A nanobody against a bacterial HicB-like antitoxin

Our starting design is a nanobody of 112 residues, lying against a helix and the neighbouring loops of its target, a bacterial HicB-like antitoxin domain-containing protein. The structures and the changes in binding all come from computation, and none is measured.

The target sequence is: MKRFKQNIYQYTAIFELNEDGGYTVTIPALPGLVTEGKNLLEARKMAIDAISCYIEGLKKIKQEIPKETEVAQMRLTVKV

The starting nanobody is: EVQLVESGGGLVQAGGSLRLSCVASGIFPRLIFVAWYRQPPGNERDWVATIYKDKTKYADSVKGRFTVSRDNAKNTLYLQMNSLEPEDTATYYCWDFGRSIWGQGTLVTVSS

Folding the sequences together gives this model.
Amino acid sequence: MKRFKQNIYQYTAIFELNEDGGYTVTIPALPGLVTEGKNLLEARKMAIDAISCYIEGLKKIKQEIPKETEVAQMRLTVKV
Amino acid sequence: EVQLVESGGGLVQAGGSLRLSCVASGIFPRLIFVAWYRQPPGNERDWVATIYKDKTKYADSVKGRFTVSRDNAKNTLYLQMNSLEPEDTATYYCWDFGRSIWGQGTLVTVSS
């Protein structure tokens, strides 16, 4: 029973092009998580690994694992 | 590039105290979810203490003797070590769960 049950976590990741032509990744629901990769594929892999490590760290200190609530993104234009 | 640099290690007599620092630098150096680990000679790295947001946790072997704290303005993690014992001899490392990086370590030697 437990062997077929997995904890599945889903988080929104923000990928931003960095000065080296790669991507920097942040996860809003996981404060302080920042990783990067040389391209989108590598950055995604690095982010997945970072999320896993972050969650294992929270489990070690018996902290509740953050659940992402509803997320929305919007580009805003401002005149100044 | 993000870096963690530990300092404050050295030789100290049993019963003494040391304060270790771990300074984060580079882009977005904030320390939100961070920990101290130590590696005794010839052994694996052992967990010592963690800060996550406003919460702290300690390994049983250091409770009451060690205090972890953070200075947000300086992006610095501290480990105050009191009542040191020879068994505390190790290389002490900081770990940033957010960036998945280690510092280079600082050696603490406690003589009897």

Numbering runs sequentially along each chain, without an antibody scheme. In CDR1, the binder's F28 touches target V34, I32 touches P31 and G32, and F33 covers Y54, G57 and L58. The binder's framework W47 meets target K60, while CDR2 gathers around target I61 and Q63. From CDR3, W95 and F97 rest on the target helix, and G98 makes a backbone hydrogen bond with target V34.

Mutations are always in the binder, and each variant is compared with the reference, the best design so far.

We begin with F33L, K57E and S100R. F33 lies on the target helix, K57 leans on target I61, and S100 only grazes target A50. With these mutations, the binder likely ranks above the starting design, and it becomes the reference. L33 keeps the same partners, and E57 adds a salt bridge to target K62. R100 hydrogen-bonds to target T35 and the backbone of M46, and lies along D49, A50 and C53. Arginine's reach and polar tip plausibly help, though the credit is shared.

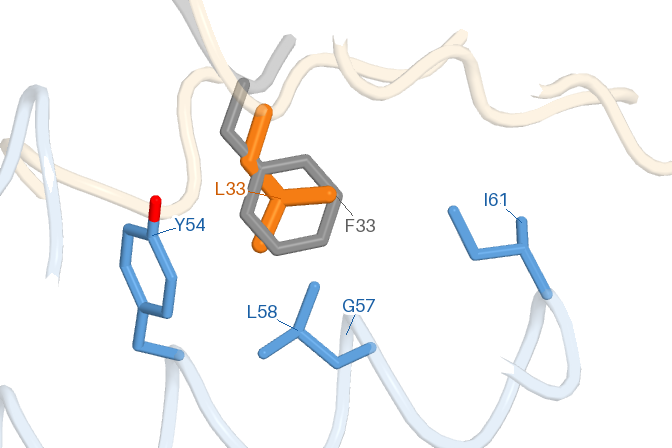
F33L beside target Y54, G57, L58 and I61, with the old side chain gray, the new one orange and target residues blue. In every panel, a dashed line is a polar contact in that particular model; the text follows the consensus of the predictions, so the two can differ.

Next come L33M and K55G, where the leucine covers target Y54, G57 and L58 and the lysine rests on Q63. In silico, the pair should lower affinity sharply. Methionine keeps the leucine's partners, but glycine hardly reaches Q63, and binder F97 loses target C53. Added flexibility may contribute, since these modest contact changes do not explain so large a drop.

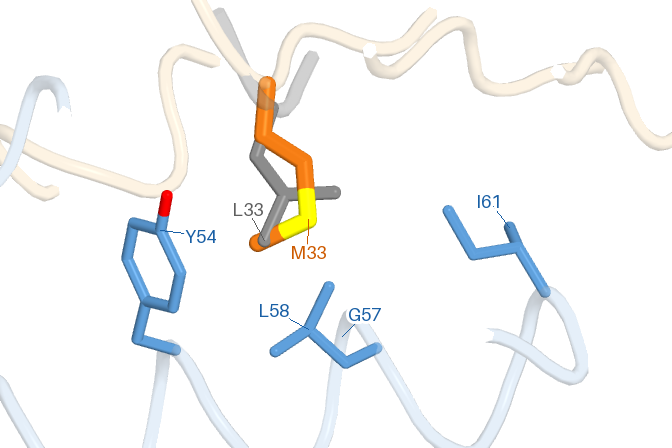
L33M beside target Y54, G57, L58 and I61.

Now take L33H with R100L, changing the leucine on the helix and the arginine bonded to target T35 and M46. Adding them should make binding much weaker. No reliable pose emerges. Histidine brings polarity to a greasy patch and leucine cannot make arginine's hydrogen bonds, so either could be responsible.

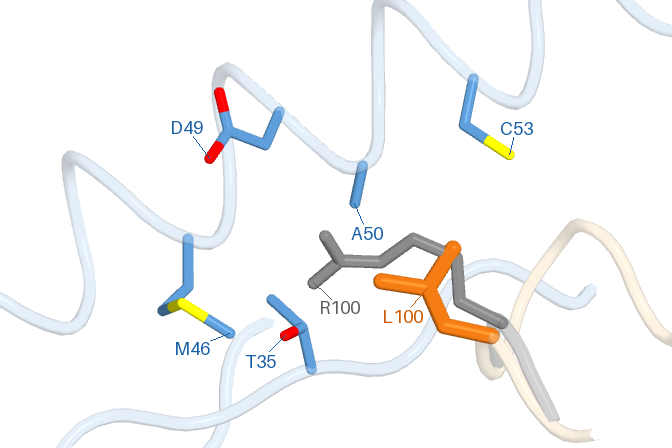
R100L laid onto the earlier design's pose, with target T35, M46, D49, A50 and C53.

T56N changes a CDR2 threonine that just brushes target I61. This binder likely ranks alongside the reference, which we keep. Asparagine finds no lasting contact, and there was probably little to lose.

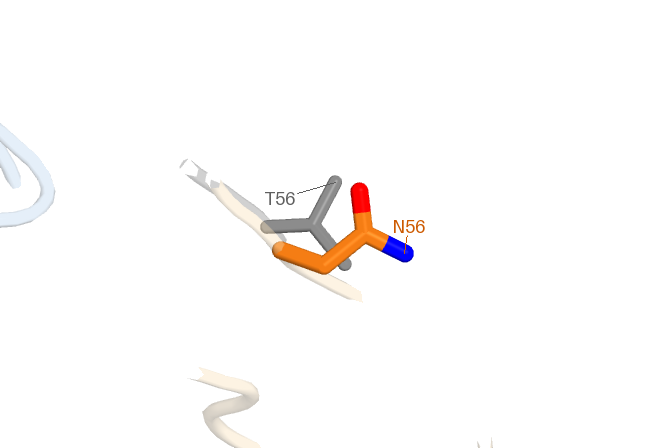
T56N, with no target residue close enough to be drawn.

Y52I replaces a tyrosine spanning target L58, I61 and Q63. In silico, it should lower affinity. Isoleucine reaches only I61, although binder E57 now packs against target K62. The broad ring seems to cover a surface that a shorter, branched side chain cannot.

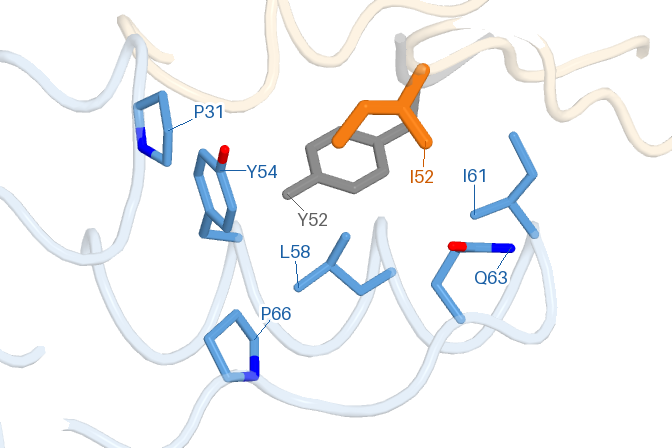
Y52I with target P31, Y54, L58, I61, Q63 and P66.

Consider L33I, G98R and R99T together. L33 sits on the helix, G98 bonds to the backbone of target V34, and R99 touches V34 and bonds to the backbone of G32. We expect much weaker binding, and the model cannot place the binder with confidence. Disturbing adjacent residues that both hold the target's backbone is a plausible cause, though L33I may contribute.

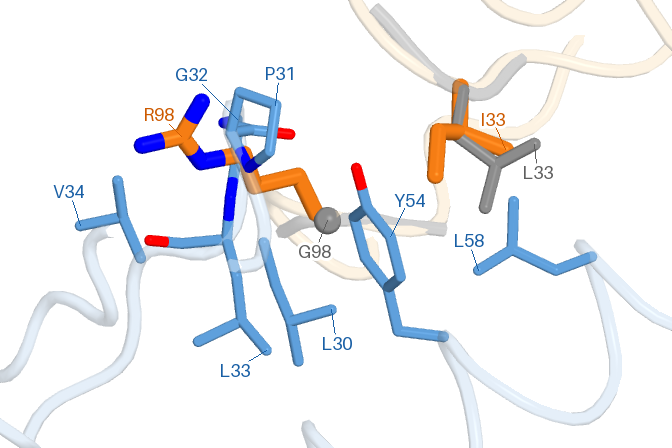
L33I and G98R laid onto the earlier design's pose, with target L30 through V34, Y54 and L58.

Another variant combines E57Q, F97Y and G98R. E57 pairs with target K62, F97 lies on target C53 and G57, and G98 holds V34. The binder likely ranks far below the reference. It adopts a different pose, with Y97 on target L33 and Y54, Q57 skimming T26, G32 and V34, and R98 making no stable contact. G98R appears for a second time, making it a suspect without isolating it.

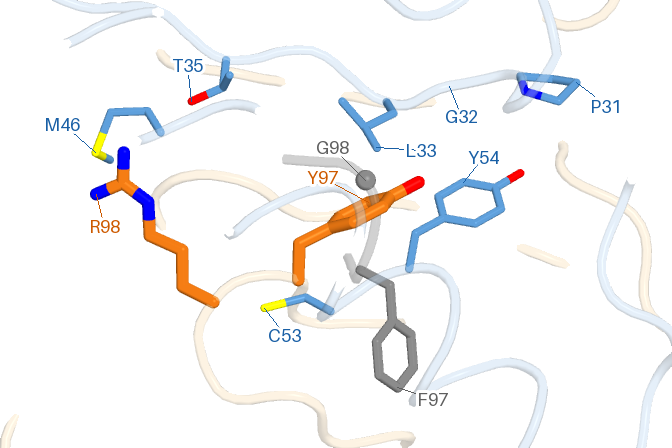
F97Y and G98R with target P31, G32, L33, T35, M46, C53 and Y54.

We turn to I32V and D54E. The isoleucine rests on target P31 and G32, and the aspartate has no regular partner. In silico, the pair should raise affinity, and both enter the reference. Valine keeps the same contacts and glutamate still has none, so the contacts leave this gain unexplained.

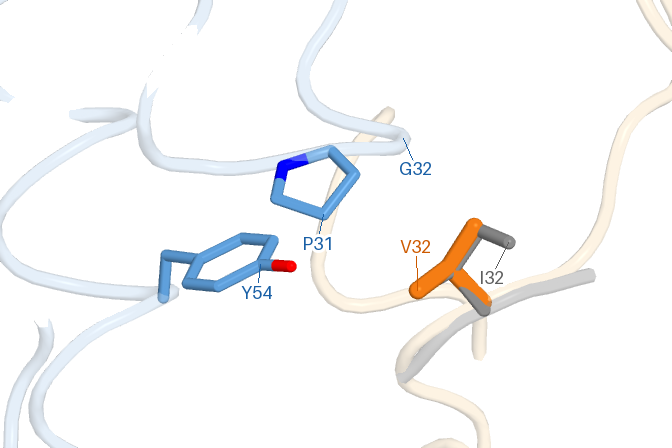
I32V beside target P31, G32 and Y54.

L33F puts the original ring in place of the leucine on target Y54, G57 and L58. Adding it should make binding no different, so leucine stays. Phenylalanine covers the same residues, and binder Y52 picks up target Y54. Either hydrophobic shape seems to serve, which hints that the first gain owed more to the other mutations.

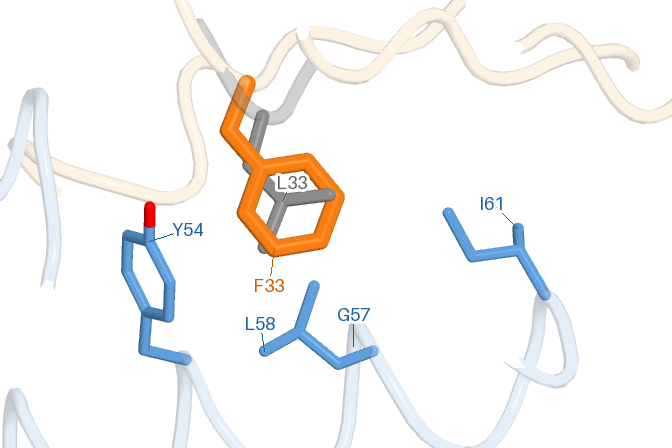
L33F against target Y54, G57, L58 and I61.

E57G removes a glutamate that, in the current reference, rests on target I61 with no salt bridge to K62. The binder likely ranks above the reference and takes its place. Glycine barely reaches I61. Binder F97 gains target K60, while Y52 loses I61 and R99 loses V34. Perhaps removing the side chain lets the binder settle differently against the end of the helix.

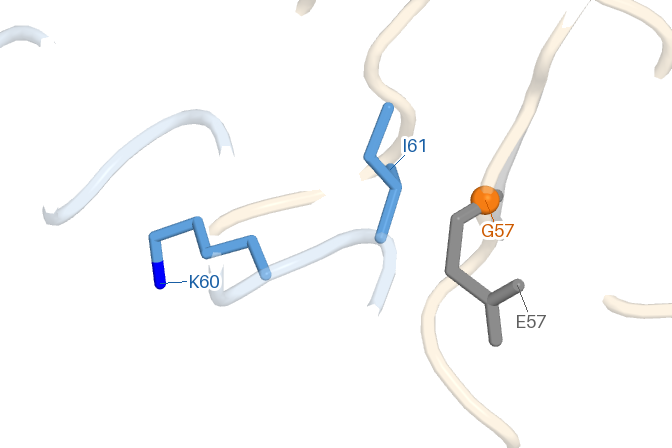
E57G near target K60 and I61.

G57F puts a ring on that same binder glycine, at the edge of target I61. In silico, it should lower affinity greatly, and no dependable pose is found. This spot accommodated flexible lysine and glutamate, but it may lack room for rigid bulk.

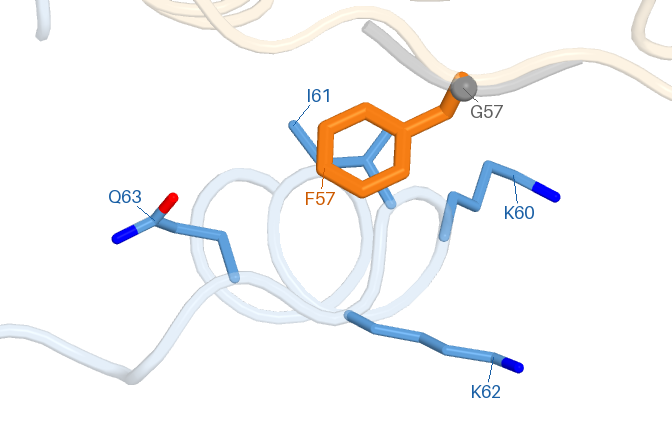
G57F laid onto the earlier design's pose, with target K60, I61, K62 and Q63.

Next are V32E, L33Y and R100I. V32 touches target P31 and G32, L33 covers the helix, and R100 now has a salt bridge to D49 as well as its hydrogen bonds. Adding these should make binding far weaker. Again the pose is unresolved. Likely costs include a charge on a nonpolar contact and the loss of arginine's polar network, but we cannot separate them.

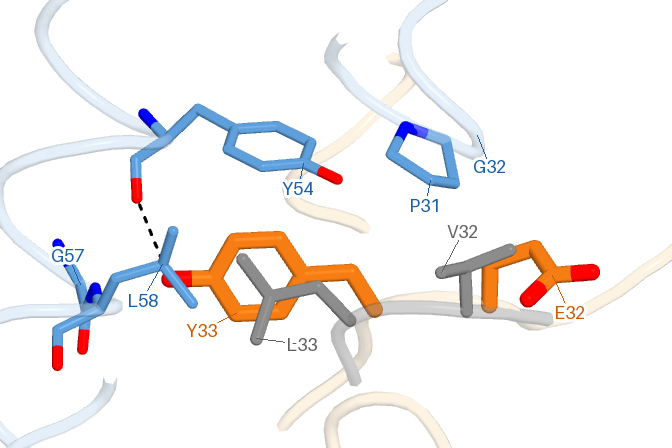
L33Y and V32E with target P31, G32, Y54, G57 and L58.

F97Y, on its own, adds a hydroxyl to the ring lying on target C53, G57 and K60. The binder likely ranks level with the reference, so phenylalanine remains. Tyrosine keeps C53 and G57 but loses K60. Because the target's glycine has no side chain, it probably offers a flat bed for either ring. This also points toward the other mutations in the earlier variant containing F97Y.

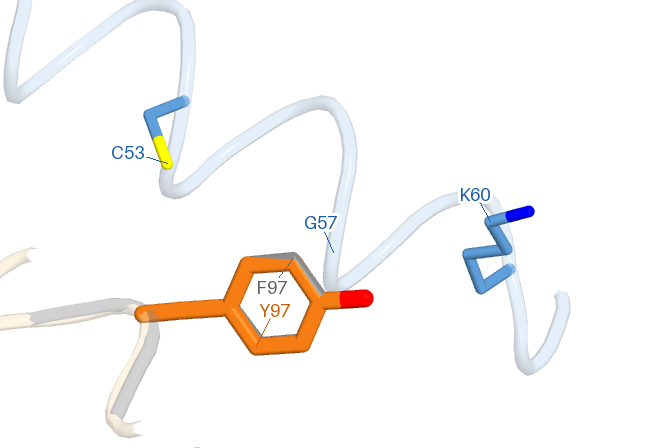
F97Y over target C53, G57 and K60.

R30S and K55N change an arginine without a steady partner and a lysine now only skimming target I61, K62 and Q63. In silico, they should not alter affinity appreciably, and neither is kept. Serine stays unengaged, asparagine hydrogen-bonds to Q63, and binder F97 loses target K60. An exposed hydrogen bond may gain little because water competes for it.

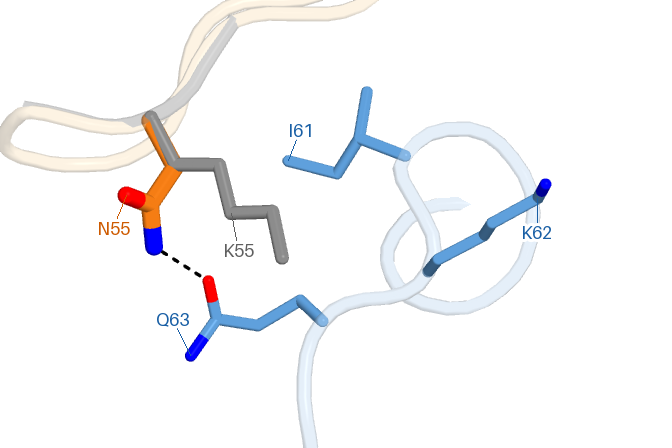
K55N near target I61, K62 and Q63.

G98L gives a side chain to the glycine bonded to target V34. Adding it should make binding much weaker. Leucine touches target G32 and Y54, but the backbone bond disappears, and binder V32 loses P31 and G32. Binder T50 gains target K60 as F97 loses it, and Y52 regains I61. Glycine apparently permits a close backbone approach that bulk prevents, which fits the G98R variants too.

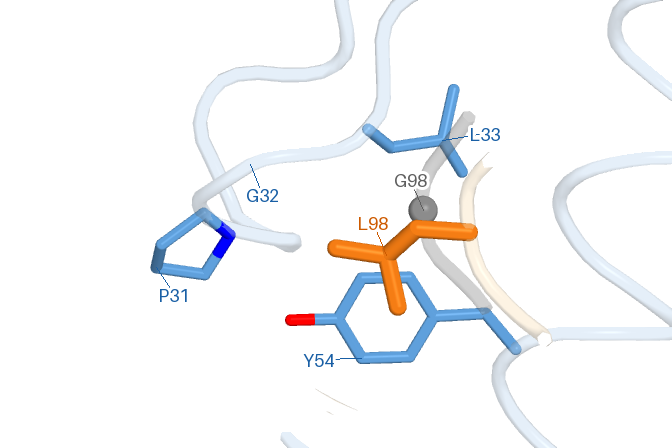
G98L with target P31, G32, L33 and Y54.

Now we combine Y52N, F97L and R100Y. Y52 rests on target L58 and Q63, F97 on C53, G57 and K60, and R100 reaches T35, M46 and D49. The binder likely ranks far below the reference. N52 touches I61, and both it and binder E54 hydrogen-bond to Q63, but L97 and Y100 each retain only C53. The new bonds seem poor compensation for two rings and the arginine.

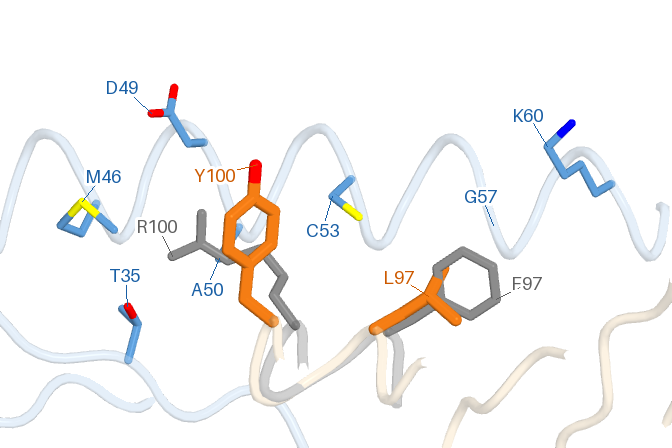
R100Y and F97L with target T35, M46, D49, A50, C53, G57 and K60.

L33I and R100K are conservative swaps of the leucine on the helix and the arginine paired with target D49. In silico, they should lower affinity. Isoleucine keeps the leucine's partners. Lysine keeps the salt bridge and C53 but loses both hydrogen bonds and A50, and binder F97 loses target K60. Charge alone may not replace arginine's forked tip, although isoleucine's shape could also matter.

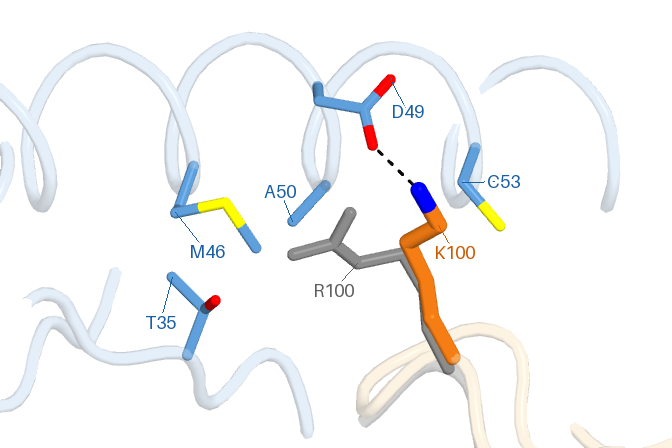
R100K with target T35, M46, D49, A50 and C53.

Then we have T50I, G57V and F97V. The threonine rests on target I61, the glycine grazes it, and the ring lies along the helix. Adding them should make binding far weaker. I50 touches K60 and I61, and V57 touches I61, but V97 holds only C53, and binder L33 loses target G57. Uncovering the helix and crowding its end are both plausible causes.

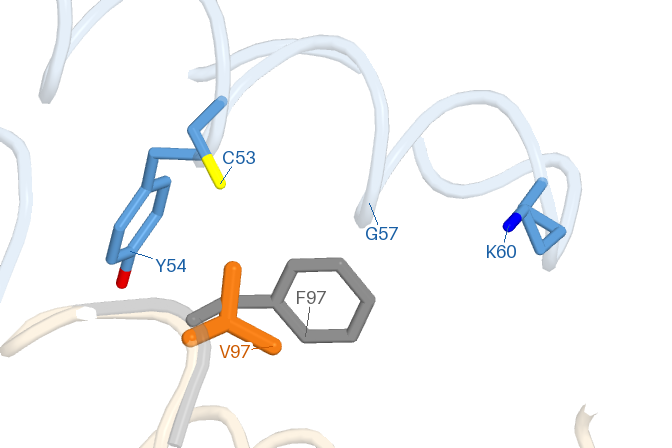
F97V with target C53, Y54, G57 and K60.

The best design overall is therefore the reference reached with E57G. It differs from the start by I32V, F33L, D54E, K57G and S100R, and it is predicted to bind far better, with a confidently modelled interface.

Its sequence is: EVQLVESGGGLVQAGGSLRLSCVASGIFPRLVLVAWYRQPPGNERDWVATIYKEKTGYADSVKGRFTVSRDNAKNTLYLQMNSLEPEDTATYYCWDFGRRIWGQGTLVTVSS

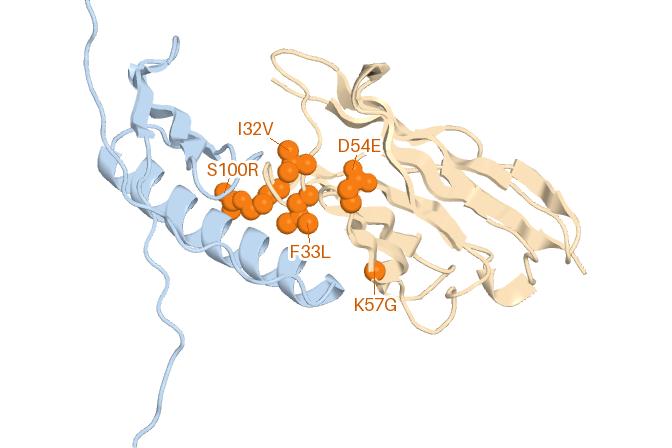
The whole final complex, with the target pale blue, the binder pale orange and the side chains that differ from the start as orange spheres.

So what does this target want? The predictions favor hydrophobic cover for its helix: leucine or phenylalanine at binder position 33, over target Y54, G57 and L58, and an aromatic ring at 97, over target C53 and G57. They favor tyrosine at 52, against target L58 and Q63. Binder V32 supplies a small nonpolar contact with target P31 and G32, while W47 and T50 rest on target K60 and I61.

For polar anchors, they favor glycine at binder position 98, bonding to the backbone of target V34, and arginine at 100, engaging target T35, M46 and D49, though that arginine is never changed alone. Glycine is also preferred at binder position 57, and positions 30 and 56 look more forgiving. The predictions argue against bulk at 57 or 98, against shrinking the rings at 52 and 97, and against giving up the arginine's hydrogen bonds.